# Fitting a helical minibinder to a virion structural protein

The target is a virion structural protein with this sequence: MSSAPFDVTPVIERLNQFVGADKLLRLVGSMAEYSKLTDLANATTPAAYVLLGRESPNDAPADARQSVTAVFGVVSVVRAQSSVVTNIDNARLALQPVAGGIRDQLIGWSVAGLRGGRPIKWTGGETLGFVNGVLAWMDTYSCQHFIGGGNA

The starting design is an 87-residue minibinder: MSEREKFKAELRKEFNKLVAKMMKKGRKYGVSDEQVELPASFLWAMFLLATYGRPPEAQVKAYKKIVKELKEFIKEKKKEYLERLNQ

Structure prediction before any mutation:
Amino acid sequence: MSSAPFDVTPVIERLNQFVGADKLLRLVGSMAEYSKLTDLANATTPAAYVLLGRESPNDAPADARQSVTAVFGVVSVVRAQSSVVTNIDNARLALQPVAGGIRDQLIGWSVAGLRGGRPIKWTGGETLGFVNGVLAWMDTYSCQHFIGGGNA
Amino acid sequence: MSEREKFKAELRKEFNKLVAKMMKKGRKYGVSDEQVELPASFLWAMFLLATYGRPPEAQVKAYKKIVKELKEFIKEKKKEYLERLNQ
């Protein structure tokens, strides 16, 4: 167990279990892969990208460990499923099972290997953008865990 | 809606206006709206993750940073365009 910053790798690994031709997702990527998207018309969809966020201290517990809240995002990239004419309402329908499925996998899940890690909580979601029939939606999550306490 | 969420919603409206302005500028340099929308979406995601649970003054500081980055993106596209004209 480490006092290292929160690592999103286990989140990526968990979501990768749902990658496949007849599964929830076609692709799971990292922040770097999301930042390099240049062409949504040919982007793999449905896709999920896991993005690192901020860590913040919580009130210090009496046992000398530091309680921390880590924040991360999961961007769902989906395509409107019908019509030659693309619109955001059709993309929102495609979003429902993808974002819902991801939420079902993460909310209440305890990341293995964290010191005192609490189950992941959902903290909100919103549209990032919409272009050429492709919608990017980010759900934000938090995870409380502890660091320090090895010197006591 | 919390006061911090209401403040972010106002910043989102301002950001949307900026994105539209950058798209208009980008068209002069052969930049498609998609080529502006993608980096803008990434910058907004970064803003949301950096400002979770933070007060308006921290939000404004982070917002100014993503505004600068988007403007710099368009300036780089202008340079690339002008260089292509000289070839």

The binder lays its second helix across the target's strands and against a neighboring region of helices and loops. Binder A45, L48 and L49 gather around target M138, while binder L38 and F42 meet the target stretch from M31 to L40. Binder E34 and E37 lie beside target V131, and binder R12 reaches from the first helix to form a salt bridge with target E126.

All structures and effects described here come from computational prediction, with nothing measured. Each candidate is compared with the baseline, the best design up to that point.

## E34N

With E34N, computed binding stays about level, and the starting design remains the baseline. The binder's glutamate touches target D39, L40 and V131 and hydrogen bonds to N132 and the L40 backbone, but its negative charge sits close to that of D39. Asparagine keeps only the contact with V131. Relief from repulsion may offset the lost interactions.

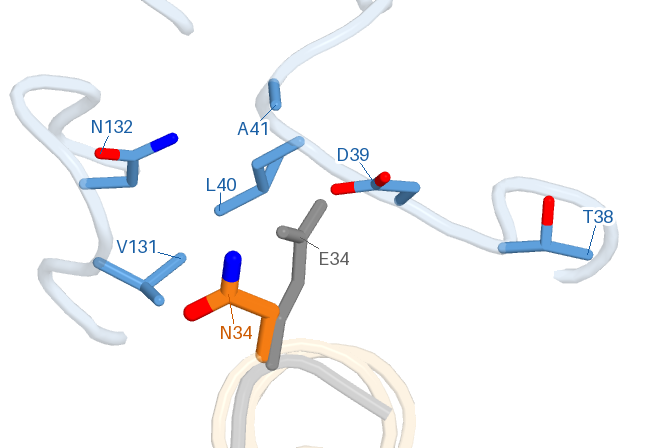
E34N, with the old side chain in gray, the new one in orange, and target residues including D39, L40, V131 and N132 in blue. Here and below, any dashes link polar atoms that lie close in one sampled model; the description keeps to bonds found in a majority of the models.

## A45W

The A45W candidate is predicted to bind far worse. Alanine, in the binder's second helix, rests against L128 and M138 on the target's strands. With tryptophan, the binder can no longer be placed reliably on the target, which suggests that the helix lies too close here to admit a large ring.

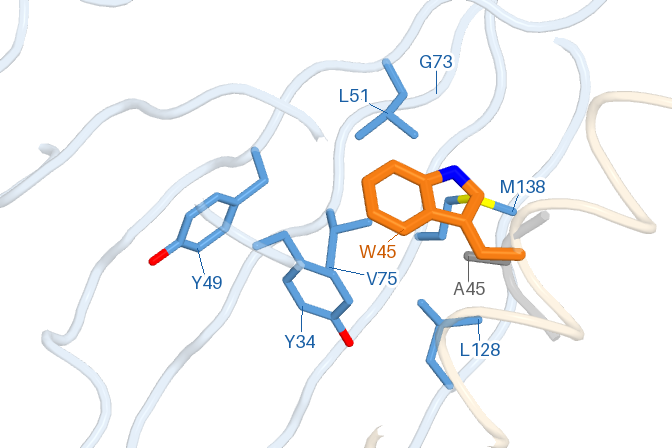
Binder change A45W among target L51, V75, L128 and M138.

## M46W

M46W makes little difference to predicted binding and is not kept. Methionine touches target M31 and L51, whereas tryptophan finds no consistent partner. The hydrogen bond from binder S41 to the target L128 backbone also disappears. These interactions appear to be dispensable.

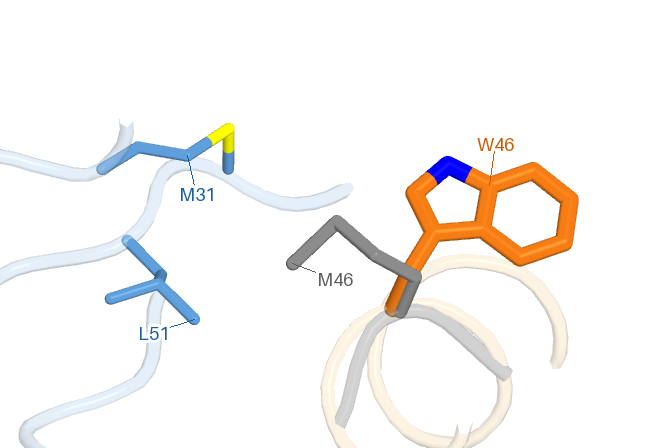
Binder change M46W beside target M31 and L51.

## E34F

E34F is predicted to diminish binding. Phenylalanine touches target V131 but gives up glutamate's hydrogen bonds to target L40 and N132. Binder S41 also switches its hydrogen bond from target L128 to target Y34. Asparagine has the same V131 contact without the penalty, so the cost may come from placing a bulky, nonpolar ring at a partly polar site.

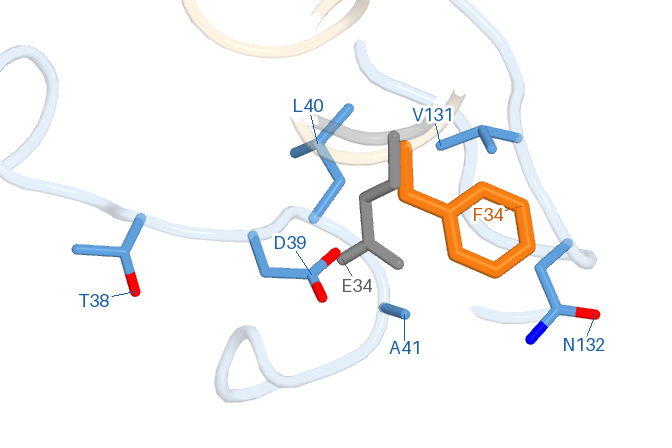
Binder change E34F near target D39, L40, V131 and N132.

## L48D

Computed binding goes down with L48D. Leucine lies against target E126 and M138. Aspartate still reaches M138, but brings a negative charge next to E126. Binder S41 again turns from target L128 to Y34, and binder L49 adds a contact with target G73. Charge repulsion and the loss of nonpolar surface are the likely costs.

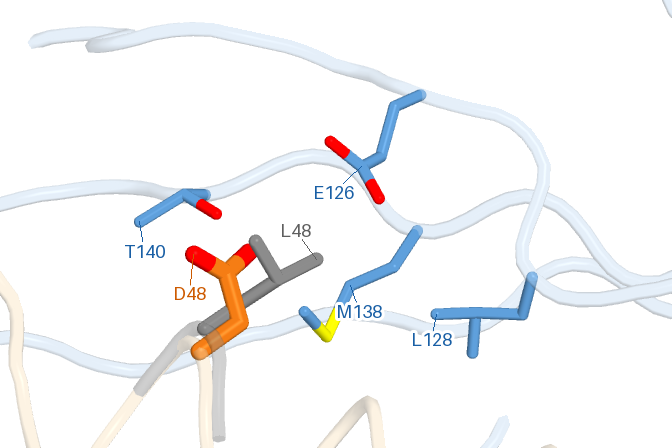
Binder change L48D with target E126, L128, M138 and T140.

## A50Y

The A50Y candidate is predicted to bind about as well as the baseline, so alanine stays. Alanine, late in the second helix, only grazes target R54. Tyrosine reaches target G53, while binder S41 trades target L128 for Y34. There seems to be room for a ring here, but little reward for it.

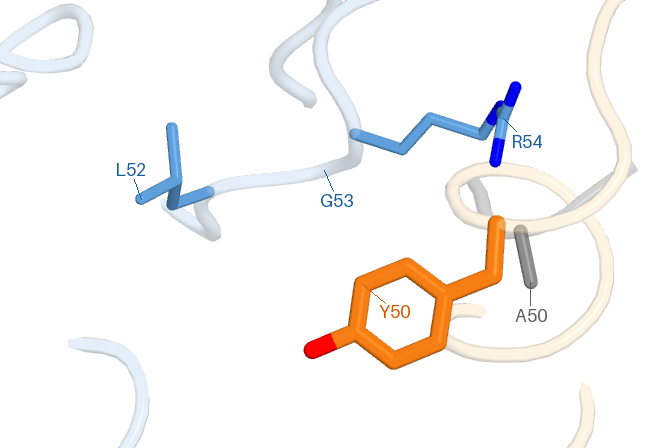
Binder change A50Y alongside target L52, G53 and R54.

## L49S

L49S is predicted to diminish binding sharply. Leucine fills a patch formed by L51, G53, F72 and M138 on the target's strands. With serine, the prediction yields no dependable bound arrangement. A small polar side chain probably leaves this hydrophobic patch uncovered and deprives the helix of an anchor.

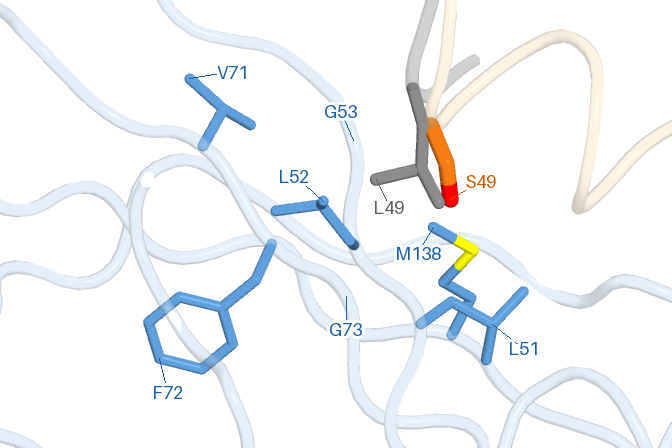
Binder change L49S facing target L51, G53, F72 and M138.

## L49P

With L49P, computed binding goes down steeply. Proline retains contact with target L51, G53 and M138 but misses F72. Binder A45 also loses target M138, and binder S41 loses its bond to target L128. Proline is shorter than leucine and cannot donate a helical backbone hydrogen bond, so it may both underfill the patch and distort the helix.

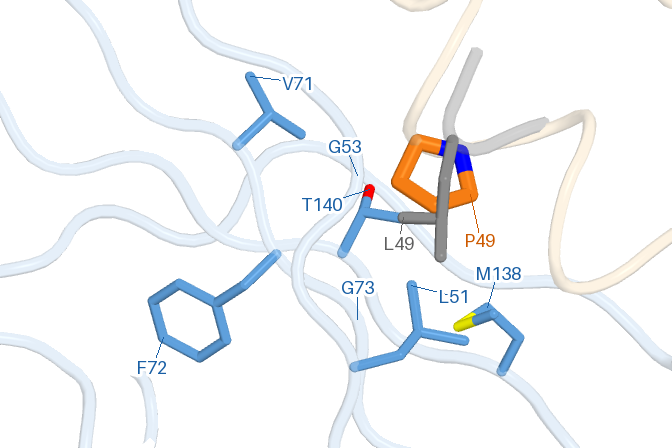
Binder change L49P with target L51, G53, F72 and M138.

## R54G

R54G leaves predicted binding essentially unchanged and is not carried forward. The binder's loop arginine lies against the target's own R54, pairing positive charges. Glycine removes that repulsion and most of the contact. Elsewhere, binder K8 gains a salt bridge to target E126, binder E34 bonds to the target A41 backbone, and binder S41 shifts from target L128 to Y34. These rearrangements bring no net benefit.

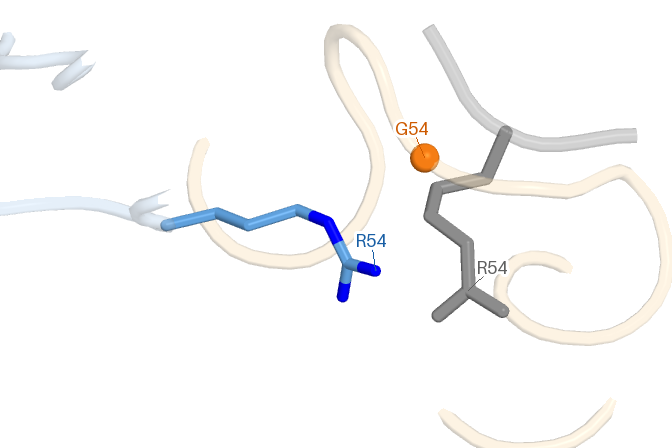
Binder change R54G opposite target R54.

## L38I

Computed binding holds steady with L38I, and the baseline stands. Leucine sits against target L37, T38 and L40. Isoleucine keeps these partners and adds D39. This largely looped stretch of the target seems to accept either shape of aliphatic side chain.

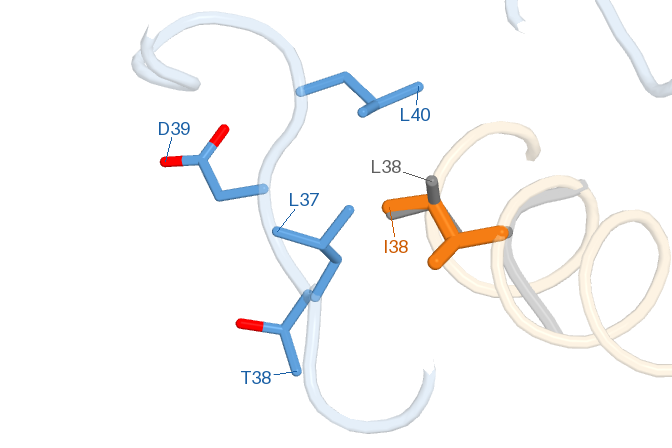
Binder change L38I against target L37, T38, D39 and L40.

## E37M

E37M is predicted to boost binding, and this candidate becomes the baseline. Glutamate hydrogen bonds to the target F130 backbone and touches V131. Methionine gives up that bond and lies along target G129 and V131, while binder S41 loses its bond to target L128. A nonpolar side chain plausibly suits this strand surface better because it avoids the cost of partly burying a charge.

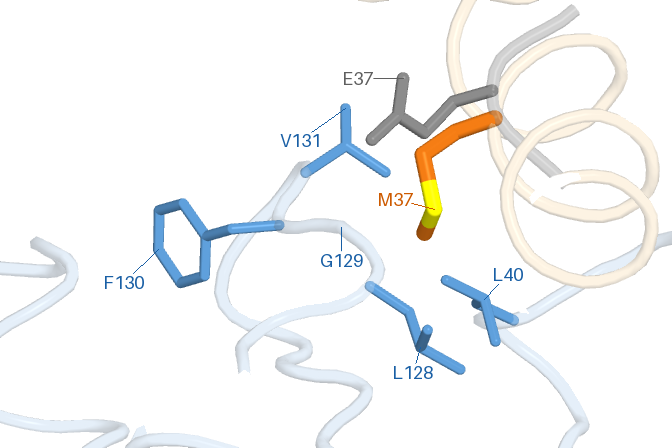
Binder change E37M beside target G129, F130 and V131.

## E34S

Added to E37M, E34S gives a candidate that is predicted to bind better, and the baseline now carries both changes. Glutamate at this stage touches target L40 and V131 and bonds to N132, still close to the like-charged D39. Serine instead hydrogen bonds to D39, makes a backbone-to-backbone hydrogen bond with L40, and touches A41 and V131.

Nearby, binder Q35 gains contact with target D39, binder M37 with target L40, and binder L38 with target Y34. The small hydroxyl side chain appears to turn a repulsion into a hydrogen bond and let this part of the helix settle closer. Serine is tested only alongside E37M, so its effect alone is unknown.

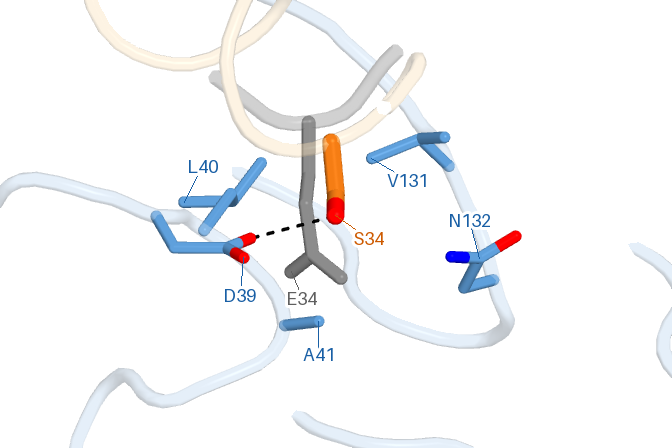
Binder change E34S among target D39, L40, A41 and V131.

## L38I with S34 and M37

On the new baseline, L38I has no appreciable effect on predicted binding, and leucine is retained. Isoleucine keeps target L37, D39 and L40 but loses leucine's contacts with target Y34 and T38. The same change thus adds contact in one setting and removes it in another, with no clear consequence in either.

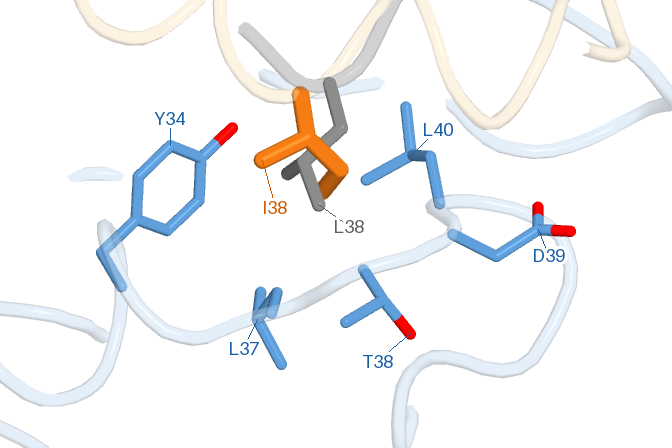
Binder change L38I with target Y34, L37, T38, D39 and L40.

## M37V

The M37V candidate is predicted to bind much like the baseline, which keeps methionine. Valine covers target G129 and V131 without reaching L40, and binder S41 regains its bond to the target L128 backbone. This supports the inference that nonpolar character matters more than length at position 37.

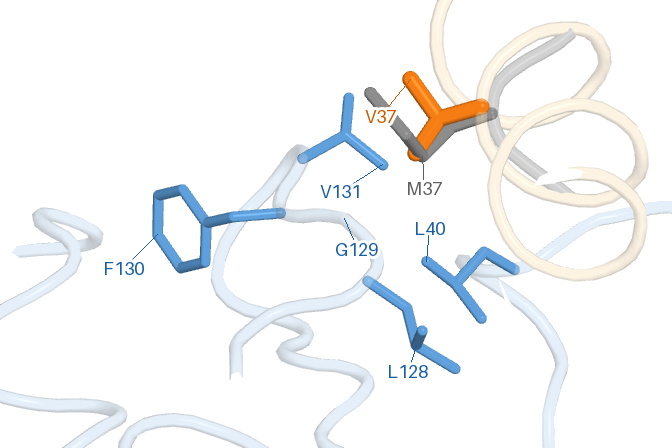
Binder change M37V near target L40, L128, G129 and V131.

## A50Q

A50Q scarcely moves computed binding and is set aside. Glutamine, like alanine, only brushes target R54. Taken with the tyrosine result, this suggests that binder position 50 is peripheral to the interface.

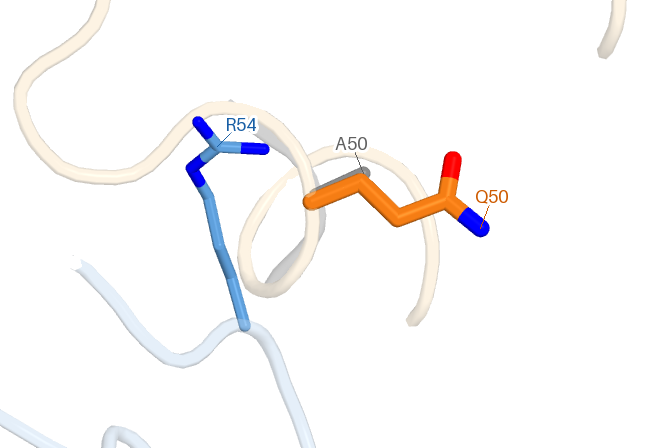
Binder change A50Q next to target R54.

## M46V

Predicted binding is about the same with M46V, so the change is not adopted. In this baseline methionine rests on target M31, which the shorter valine hardly reaches. Since tryptophan and valine are both tolerated, that contact probably contributes little.

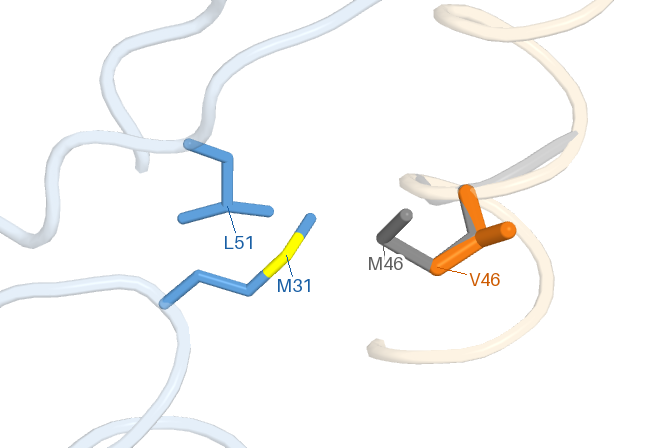
Binder change M46V near target M31 and L51.

## Q35K

Q35K is predicted neither to boost nor to diminish binding appreciably, and glutamine stays. Both side chains lie against target D39. Lysine offers a complementary charge, yet no salt bridge appears in the modelled complex, a reminder that neighboring opposite charges do not guarantee a gain.

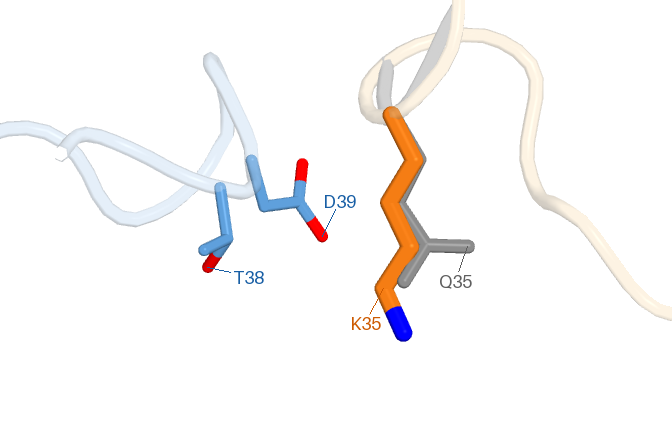
Binder change Q35K beside target T38 and D39.

## The resulting design

The best design carries E34S and E37M. It has a confidently modelled interface and is predicted to bind far better than the start.

Its sequence is: MSEREKFKAELRKEFNKLVAKMMKKGRKYGVSDSQVMLPASFLWAMFLLATYGRPPEAQVKAYKKIVKELKEFIKEKKKEYLERLNQ

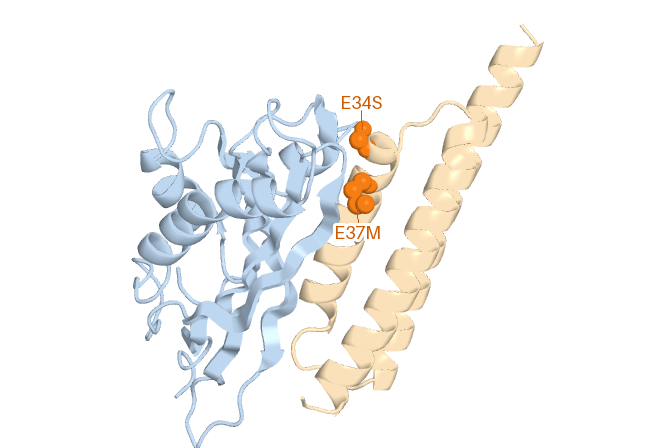
The whole complex, with the target in pale blue, the binder in pale orange, and the changed binder side chains S34 and M37 as orange spheres.

## What this target wants from a binder

The predictions favor a helix with a closely fitting nonpolar face against the target's strands. Binder L49 covers the patch of target L51, G53, F72 and M138, a small A45 fits against target L128 and M138, and an uncharged L48 lies beside target E126. Binder R12 and W44 also bond to E126, and binder F42 and Y52 add packing, although no candidate tests their importance.

Earlier in the helix, the predictions favor serine at position 34, small and able to hydrogen bond to target D39, together with a nonpolar residue such as methionine or valine at position 37, over target G129 and V131. Binder positions 35, 38, 46, 50 and 54 tolerate the alternatives tried, and the hydrogen bonds of binder S41 come and go without tracking the outcome.

The predictions disfavor great bulk at position 45, serine or proline at 49, a negative charge at 48 and an aromatic ring at 34.